User: The target is thioredoxin-dependent peroxiredoxin, with this sequence: MKMIEQGEKAPDFSAKDQHGNTVSLSDFKGKNIVLYFYPKDNTPGCTKEACNLRDNHAELINKGFVVLGVSPDTEESHQKFAEKFSLPFSLLADPELKIIKAYGAWGEKKMFGKKYEGLLRSTFIINKEGKIEDVIKKVKTDDHANQIFKLYN
The starting binder is a nanobody, and residues in both chains are numbered straight along the sequence shown: QVQLAESGGGLVQAGGSLRLSCAASGRGSKILEMGWFRQAPGKERDFVAGITVKDLVTYYADSVKGRFTITRDNYKNTLYLQMDSLKPEDTAVYYCKGLVRNLRTGKESDVWGQGTLVTVSS

Modelled complex:
Amino acid sequence: MKMIEQGEKAPDFSAKDQHGNTVSLSDFKGKNIVLYFYPKDNTPGCTKEACNLRDNHAELINKGFVVLGVSPDTEESHQKFAEKFSLPFSLLADPELKIIKAYGAWGEKKMFGKKYEGLLRSTFIINKEGKIEDVIKKVKTDDHANQIFKLYN
Amino acid sequence: QVQLAESGGGLVQAGGSLRLSCAASGRGSKILEMGWFRQAPGKERDFVAGITVKDLVTYYADSVKGRFTITRDNYKNTLYLQMDSLKPEDTAVYYCKGLVRNLRTGKESDVWGQGTLVTVSS
Repeated sequence: MKMIEQGEKAPDFSAKDQHGNTVSLSDFKGKNIVLYFYPKDNTPGCTKEACNLRDNHAELINKGFVVLGVSPDTEESHQKFAEKFSLPFSLLADPELKIIKAYGAWGEKKMFGKKYEGLLRSTFIINKEGKIEDVIKKVKTDDHANQIFKLYN
Repeated sequence: QVQLAESGGGLVQAGGSLRLSCAASGRGSKILEMGWFRQAPGKERDFVAGITVKDLVTYYADSVKGRFTITRDNYKNTLYLQMDSLKPEDTAVYYCKGLVRNLRTGKESDVWGQGTLVTVSS
């Protein structure tokens, strides 16, 4: 499975967020999107990433970005996670891995030399025309908003 | 430097349960992964189960899948192995292992505990 690259058309998506609302790519015509993929709610790395984006959310909005998170977790898990950490953006439930696989954010990983497949933490910037403007494959969870800002100085 | 200390080993009847603990301590390094390995007499040290610290992703050897559960308490910095439905074949010295990254150099290295004996009798 190959990760979607810069310049490609963003794969379509439609999924429930933590509030039960259906969120679709077409809802954001004319806006830039930060679509970030993370492995699992309420874990140290994913919490740092979400909180870093939360703490910089006002500036991301001011620069014209909508933030959306995607993980294999359920709507209920997302609701608890977002409530616990006061996350101000939508978290899309993808338990069937439809969005994750469409973006190629699923692949081989290793633990103590053992191979397994899992979510590849990544972030896609979708421009106003619905094309992939940038891909961040090496996410710094405690500094992620700055990674995004540096792309658009 | 990270140091690992196991506890919870002992003698148990086949079909029984034990819970192993591995307390991590020390400063200057970040723990990336933790796991359990075991060594039966006359055999090599074999992987049992592992967990990533950042995202709590788990992986199990086929021989223990469905019977053993690895968990980690981030607050206590302690790794656990819940061992259910124990078999005589599970008799071994169990070792805690950590993959750590030095915060100043970025170098990755392995750290091992001293081991704890688990004996499963027929």
Structures and outcomes here are all computed, not measured: each change in binding reflects how a structure prediction model scores that variant's interface.

User: The first step makes two substitutions in the binder's CDR2, Gly50 to Asp and Tyr59 to Trp. Gly50 only grazes the target's Met111 and Phe112, while Tyr59 packs against Met111, Lys114 and Tyr116. If we introduce both, should we expect the binder to improve?

Model: No, expect a large decline. The model no longer places this variant confidently on the target, so there are no new contacts to read. One plausible reason is that Asp puts bulk and charge where glycine had left room beside Met111 and Phe112, but Trp59 arrives in the same step and the two effects can't be separated. The starting design remains the running best.

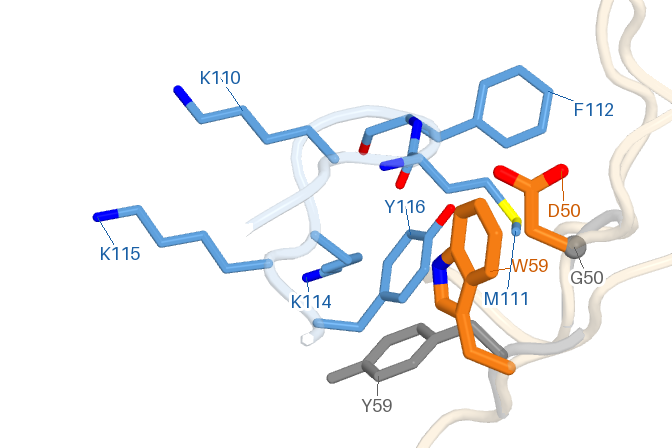
Gly50 to Asp and Tyr59 to Trp laid onto the earlier design's pose, near Met111, Phe112, Lys114 and Tyr116, with the old side chains gray, the new ones orange and the target's residues blue. Here and below, any dashes link polar atoms that lie close in one sampled model; some don't hold up in repeat predictions, and the text doesn't count them.

User: Next is a single CDR2 substitution, Lys54 to Asp. The lysine shares a backbone-to-backbone hydrogen bond with the target's Gly45, packs on Gly45 and Thr141, and holds its positive charge close to Arg121, which is also positive. Which better describes the variant: a stronger binder than the running best, or a weaker one?

Model: Neither; it is predicted to bind about equally well. Asp54 keeps the backbone bond to Gly45 and the packing there, and its own backbone adds a hydrogen bond to Thr43. The packing on Thr141 goes. The clash of like charges with Arg121 is relieved, but no salt bridge forms in its place, which may be why little changes overall. The running best keeps Lys54.

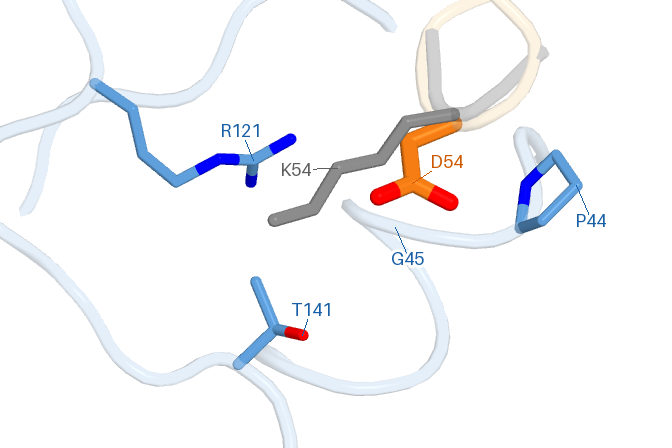
Lys54 to Asp, with the target's Pro44, Gly45, Arg121 and Thr141.

User: Now Val57 to His, also in CDR2 and also alone. Val57 packs on the target's Tyr116. Weaker or stronger: the binder with this substitution?

Model: Stronger, by prediction. His57 still packs on Tyr116, and nearby Thr52 of the binder now packs on Met111. A likely reason is that histidine's aromatic ring suits tyrosine's ring better than valine's small aliphatic side chain does. His57 is carried forward.

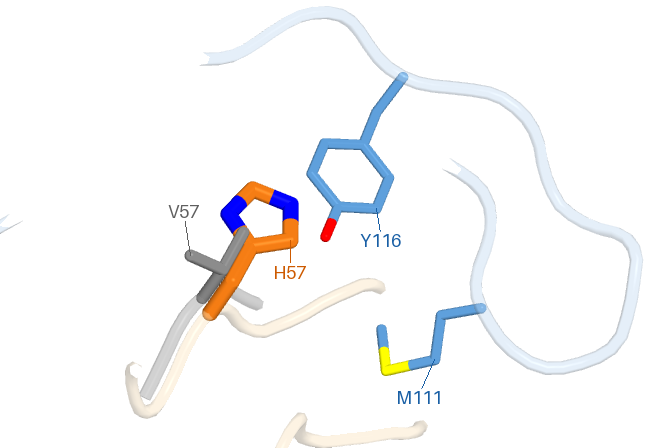
Val57 to His, beside the target's Met111 and Tyr116.

User: On that background, Lys54 to Asp is combined with Val100 to Leu. Lys54 has its backbone bond to Gly45 and packs on Gly45 and Thr141; Val100, in CDR3, has no steady contact with the target. If we introduce the pair, should we expect the binder to improve?

Model: Yes, improvement is expected. Asp54 keeps the backbone bond to Gly45 and now forms a salt bridge with Arg121. Its neighbor Asp55, which had been paired with Arg121, pairs with the target's Lys109 instead. Two acids now answer two basic residues, which probably helps. Leu100 touches the target no more steadily than Val100 did, yet the pair was made together, so the gain can't be assigned to Asp54 alone. Both substitutions join the running best.

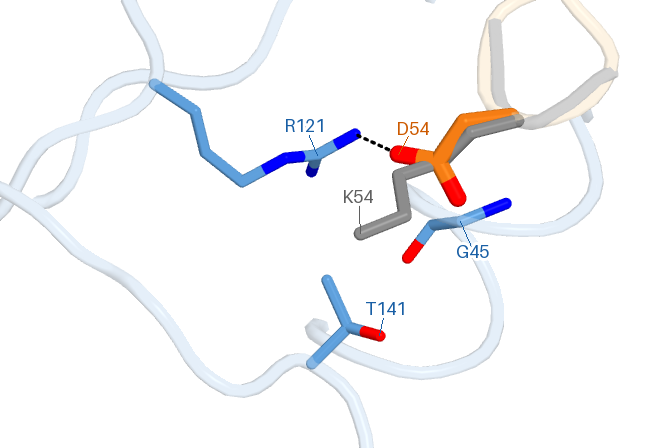
Lys54 to Asp on the His57 background, with the target's Gly45, Arg121 and Thr141.

User: The next step has three substitutions: Met34 to Val in CDR1, and Thr52 to Leu and Tyr59 to Phe in CDR2. Met34 grazes Phe112, Thr52 packs on Met111, and Tyr59 packs on Met111 and Lys114. Which better describes the variant: a stronger binder than the running best, or a weaker one?

Model: A weaker one, and by a large predicted margin. Phe59 still packs on Lys114 but loses Met111, and Leu52 only brushes Met111 and Tyr116. Val34 touches Phe112 as lightly as methionine did. Elsewhere, the binder's Lys30 comes close to the target's Lys48, an unfavorable pairing of like charges. The thinner contact with Met111 may account for part of the loss, though no single substitution can be blamed. The running best is unchanged.

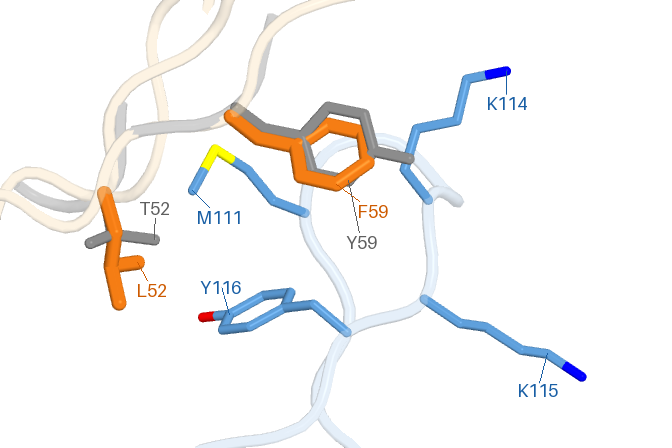
Thr52 to Leu and Tyr59 to Phe, around the target's Met111, Lys114 and Tyr116.

User: Three more come together: Leu56 to Met and Tyr59 to Asp in CDR2, and Arg104 to Val in CDR3. Leu56 packs on the target's Thr43 and Pro44, Tyr59 on Met111 and Lys114, and Arg104 has no steady contact. Weaker or stronger: the binder with these substitutions?

Model: Stronger, according to the prediction. Asp59 gives up its packing on Met111 and forms a salt bridge with Lys114. Met56 packs on Thr43 and Pro44 just as leucine did, and Val104 still has no steady contact. The binder's Phe47 loses its packing on Phe112. The opposite charge facing Lys114 is the clearest new attraction, but the step doesn't isolate it. All three substitutions are carried forward.

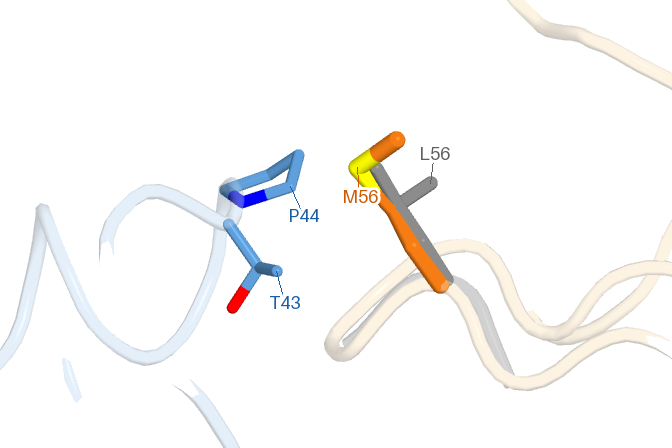
Leu56 to Met, against the target's Thr43 and Pro44.

User: Now Met34 to Asp and Gly35 to Tyr in CDR1, with Asp54 to Val in CDR2. Met34 and Gly35 both lightly touch Phe112; Asp54 holds the backbone bond to Gly45 and the salt bridge with Arg121. If we introduce all three, should we expect the binder to improve?

Model: No, expect a steep decline. The model has no trusted placement for this variant, so its contacts can't be described. Valine has no charge to offer Arg121, and the CDR1 changes bring charge and bulk close to Phe112. Any of these could contribute. The running best stays as it was.

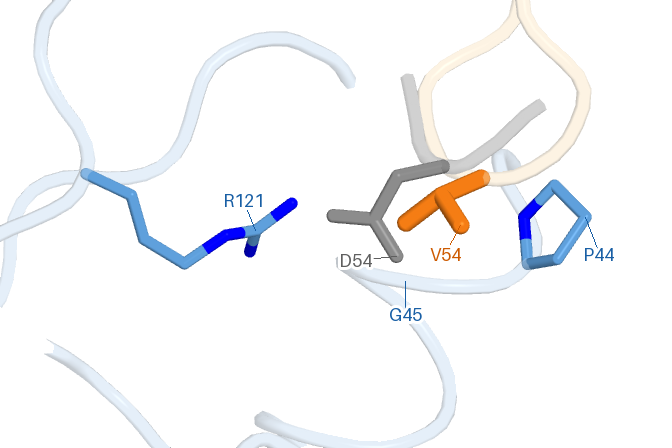
Asp54 to Val, with the target's Pro44, Gly45 and Arg121.

User: The next three are all in CDR2: Asp54 to Glu, His57 to Ile and Asp59 to Tyr. Asp54 is bonded to Gly45 and Arg121 as before, His57 packs on Met111 and Tyr116, and Asp59 has its salt bridge with Lys114. Which better describes the variant: a stronger binder than the running best, or a weaker one?

Model: A weaker one, with a large predicted loss. Glu54 keeps the backbone bond to Gly45 and packs there, but its salt bridge moves to Lys48. Ile57 packs on Pro39 and Tyr116 and no longer on Met111. Tyr59 regains packing on Met111, Lys114 and Tyr116 at the cost of the salt bridge. Asp55 switches from Lys109 to Arg121, and Thr52 and Asn74 lose their packing on Met111 and Pro44. The longer acid at 54 may disturb the charge pairing, but the three changes remain entangled. None is kept.

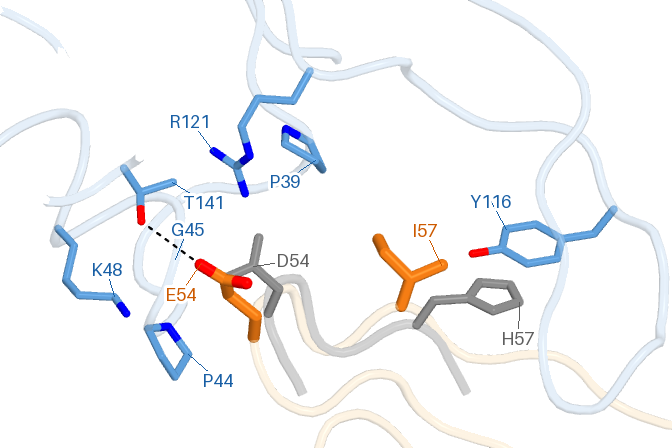
Asp54 to Glu and His57 to Ile, near the target's Pro39, Gly45, Lys48, Tyr116 and Arg121.

User: Next come Glu33 to Ser in CDR1, and Asp54 to Ser and Asp55 to Glu in CDR2. Glu33 packs on Met111 and Phe112, and its side chain hydrogen-bonds to the backbone of Phe112. Asp54 has its bonds to Gly45 and Arg121; Asp55 packs on Pro39 and forms a salt bridge with Lys109. Weaker or stronger: the binder with these substitutions?

Model: Weaker, and predicted to be much weaker. Ser33 packs only on Phe112 and lacks the hydrogen bond. Ser54 loses both Gly45 and Arg121, its backbone bonding to Thr43 instead. Glu55 keeps the salt bridge with Lys109 but packs on Tyr116 rather than Pro39. Two acidic side chains give way to small neutral ones, which probably costs attraction. The running best is unchanged.

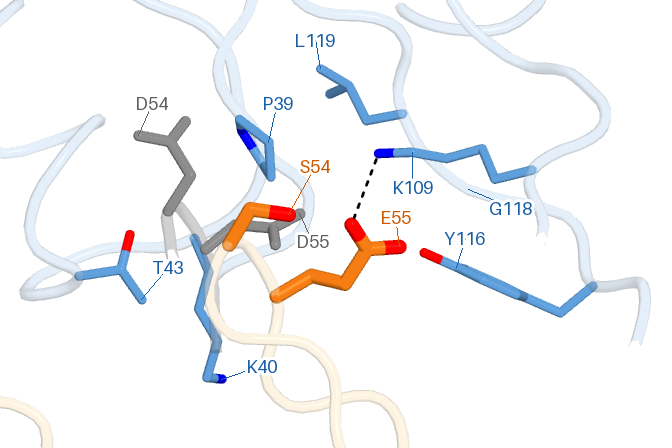
Asp54 to Ser and Asp55 to Glu, near the target's Pro39, Thr43, Lys109 and Tyr116.

User: Now Glu33 to Ile, together with Met56 to His. Glu33 makes the contacts just described, and Met56 packs on Thr43 and Pro44. If we introduce both, should we expect the binder to improve?

Model: No, expect a decline, plain but not among the largest. Ile33 still packs on Met111 and Phe112, but it can't make the hydrogen bond to the backbone of Phe112. His56 packs on Lys40 and Thr43 and misses Pro44. Asp54 loses its backbone bond to Gly45, while Thr52 and Asp55 gain contacts with Tyr116, and Val53 with Pro44. Losing a polar partner for Phe112's backbone is a plausible part of the cost. Neither substitution is kept.

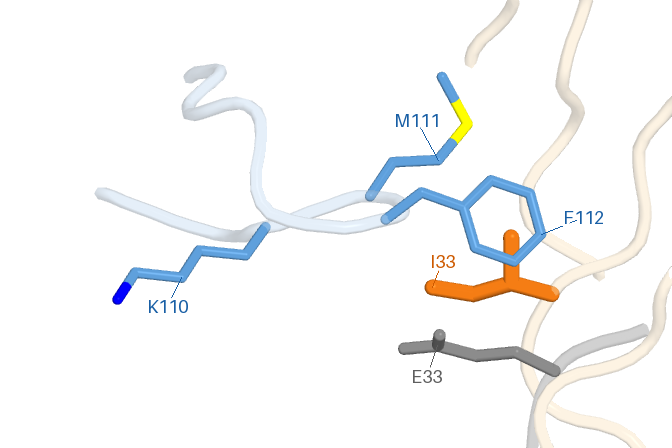
Glu33 to Ile, beside the target's Met111 and Phe112.

User: The next step pairs Asp55 to Val with Leu99 to Ile in CDR3. Asp55 packs on Pro39 and has its salt bridge with Lys109; Leu99 only skims Phe112. Which better describes the variant: a stronger binder than the running best, or a weaker one?

Model: A weaker one, by a plain predicted margin. Val55 still packs on Pro39 but has no charge for Lys109. Ile99 packs more firmly on Phe112, and the side chain of Asp54 gains a hydrogen bond to the backbone of Gly45. Those gains apparently don't make up for the lost salt bridge. The running best keeps Asp55 and Leu99.

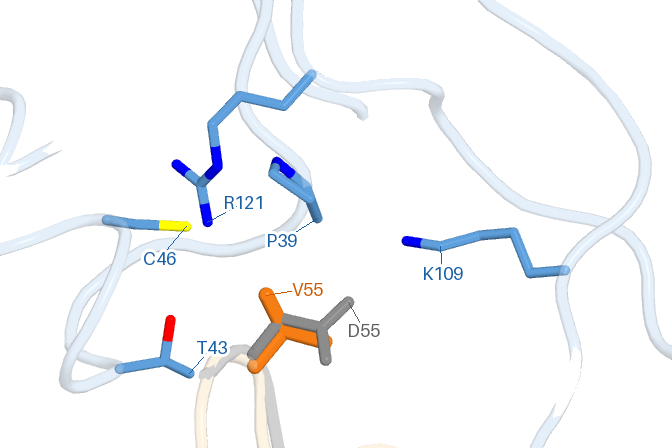
Asp55 to Val, with the target's Pro39, Thr43, Lys109 and Arg121.

User: Three together: Gly35 to Phe in CDR1, and Thr52 to Ser and Asp59 to Gly in CDR2. Gly35 lightly touches Phe112, Thr52 packs on Met111, and Asp59 has its salt bridge with Lys114. Weaker or stronger: the binder with these substitutions?

Model: Weaker, with a large drop predicted. The variant can't be placed with any confidence, so new contacts are unknown. Glycine at 59 has no side chain to pair with Lys114, and Phe35 adds considerable bulk near Phe112; either may matter. The running best stands.

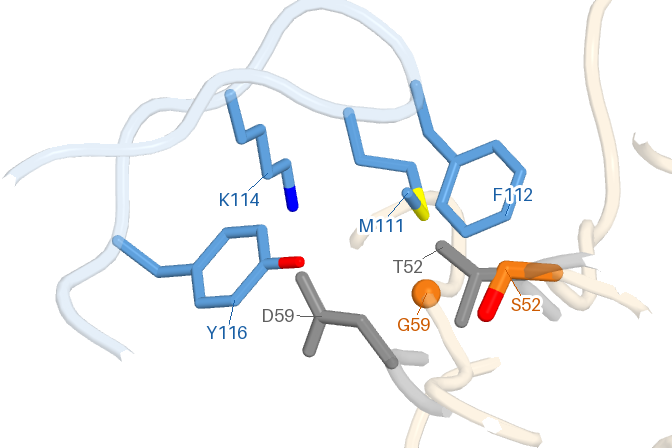
Thr52 to Ser and Asp59 to Gly, near the target's Met111, Lys114 and Tyr116.

User: Now two in CDR2: Gly50 to Lys and Asp54 to Asn. Gly50 barely meets Met111 and Phe112, and Asp54 is bonded to Gly45 and Arg121. If we introduce both, should we expect the binder to improve?

Model: No, expect a large decline. Again the model offers no reliable placement. Asparagine is close to aspartate in size but carries no charge for Arg121, and Lys50 puts a long, charged chain where there was none. The step doesn't say which matters more. Nothing is carried forward.

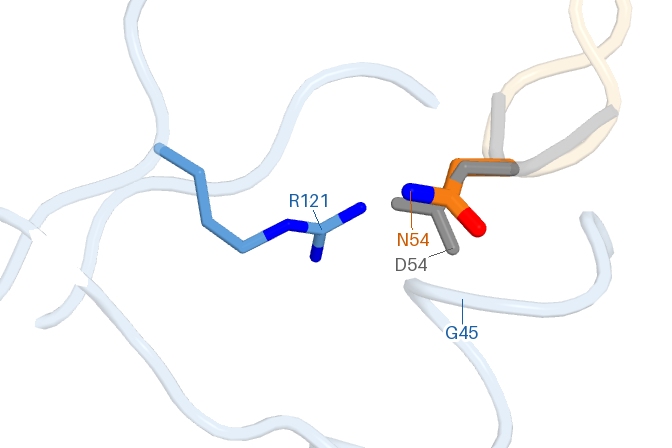
Asp54 to Asn laid onto the earlier design's pose, with the target's Gly45 and Arg121.

User: Next, Met34 to Gly in CDR1 with Asp54 to Thr in CDR2. Met34 has its slight touch on Phe112, and Asp54 its bonds to Gly45 and Arg121. Which better describes the variant: a stronger binder than the running best, or a weaker one?

Model: A weaker one, by a wide predicted margin. Thr54 loses both Gly45 and Arg121, and its backbone bonds to Thr43 instead. Gly34 touches Phe112 as slightly as before. Around them, Asp55 leaves Pro39 and hydrogen-bonds to Tyr116, Met56 loses Pro44, and Thr52 and Val53 pick up Tyr116 and Pro44. The missing negative charge at 54 is a likely contributor, though Gly34 may also play a part. The running best is unchanged.

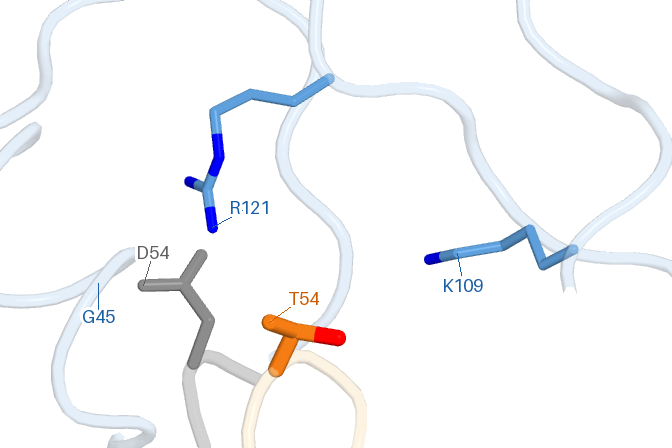
Asp54 to Thr, with the target's Gly45, Lys109 and Arg121.

User: Three more, one in each CDR: Glu33 to Met, His57 to Val and Lys97 to Tyr. Glu33 packs on Met111 and Phe112 and bonds to the backbone of Phe112, His57 packs on Met111 and Tyr116, and Lys97 packs on Phe112. Weaker or stronger: the binder with these substitutions?

Model: Weaker, and the predicted loss is large. Met33 keeps the packing but not the hydrogen bond, Val57 keeps Tyr116 but not Met111, and Tyr97 still packs on Phe112. Asp54 loses its backbone bond to Gly45 and Met56 its packing on Pro44, despite new packing by Phe47, Thr52 and Val53. The lost polar bond at 33 and the smaller side chain at 57 are both reasonable suspects. None of the three is kept.

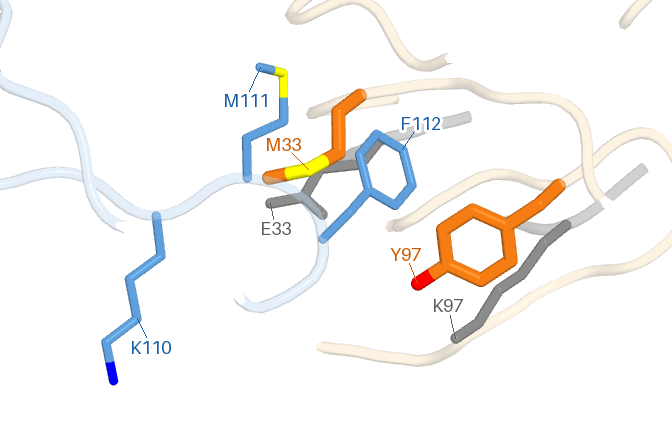
Glu33 to Met and Lys97 to Tyr, around the target's Met111 and Phe112.

User: Now Glu33 to Arg, Gly50 to His and Asp54 to Glu. Glu33, Gly50 and Asp54 have the same contacts as before in the running best. If we introduce all three, should we expect the binder to improve?

Model: No, expect a large decline, with no dependable placement on the target. Arg33 reverses the charge beside Phe112, and His50 adds bulk in place of glycine. Either could be harmful, and Glu54 can't be ruled out. The running best stays.

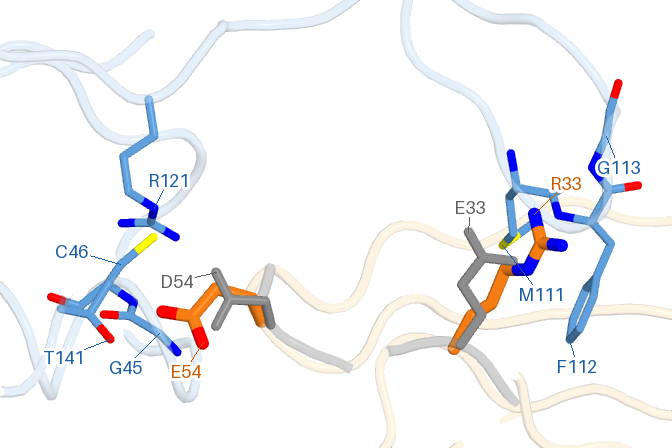
Glu33 to Arg and Asp54 to Glu laid onto the earlier design's pose, near the target's Gly45, Met111, Phe112 and Arg121.

User: Last, His57 to Val by itself. His57 packs on Met111 and Tyr116. Which better describes the variant: a stronger binder than the running best, or a weaker one?

Model: A weaker one, with a large predicted loss from this single substitution. Val57 still packs on Tyr116 but gives up Met111, and Asp55 gains a salt bridge with Arg121. The smaller, non-aromatic side chain covers less of the target, which fits the direction of the change, although the contacts alone don't explain its size. His57 stays.

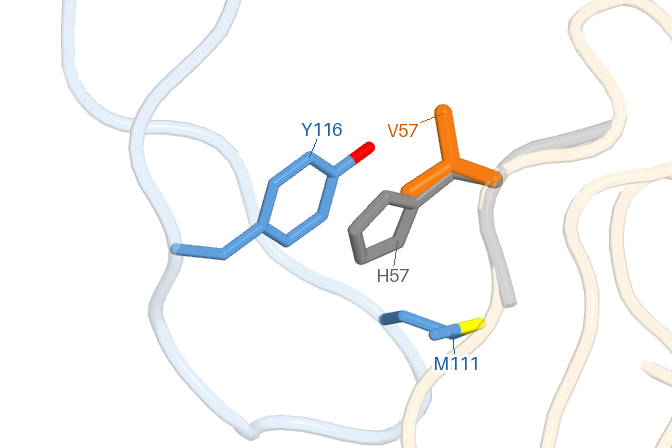
His57 to Val, beside the target's Met111 and Tyr116.

User: Which design is the overall best, then?

Model: It is the one reached with Leu56 to Met, Tyr59 to Asp and Arg104 to Val, on top of Val57 to His, Lys54 to Asp and Val100 to Leu. It is predicted to bind far better than the starting design, with a confidently modelled interface. Its sequence is: QVQLAESGGGLVQAGGSLRLSCAASGRGSKILEMGWFRQAPGKERDFVAGITVDDMHTDYADSVKGRFTITRDNYKNTLYLQMDSLKPEDTAVYYCKGLLRNLVTGKESDVWGQGTLVTVSS

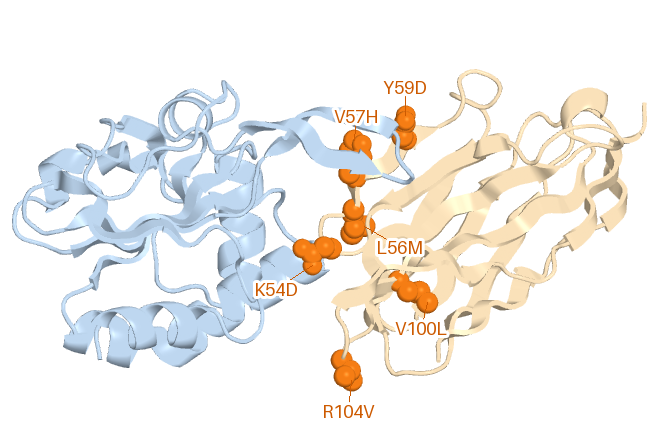
The whole final complex, with the target pale blue, the binder pale orange and the side chains that differ from the start shown as orange spheres.

User: What does this target want from a binder?

Model: The predictions favor a CDR2 that sets acids against the target's basic residues and an aromatic ring against its Met111 and Tyr116. The ring is the best-supported lesson: at 57, histidine beats valine in both single-substitution comparisons.

For charge, they favor aspartate at 54 facing Arg121, at 55 facing Lys109 and at 59 facing Lys114. The evidence is softer here. Asp54 alone changes little in the starting design, and its gain comes alongside Leu100. Replacing it with Val, Glu, Ser, Asn or Thr always goes with a decline, but always in company. Asp59 also arrives with partners, and both Tyr and Gly in its place accompany losses. At 55, neither Val nor the longer Glu does well, again in combinations.

At 33, glutamate is favored for packing on Met111 and Phe112 while bonding to Phe112's backbone; Ser, Ile, Met and Arg all appear in weaker variants. At 56, a flexible hydrophobic side chain suits Thr43 and Pro44: Leu and Met make the same contacts, while His accompanies a decline. Phe37 and Lys97 add packing on Phe112, and Thr52 on Met111.

What to avoid, with the same caution about combinations, is bulk at Gly35 and Gly50, loss of the acids, and a small aliphatic residue at 57. Leu100 and Val104 have no steady contact with the target, so their contribution remains open.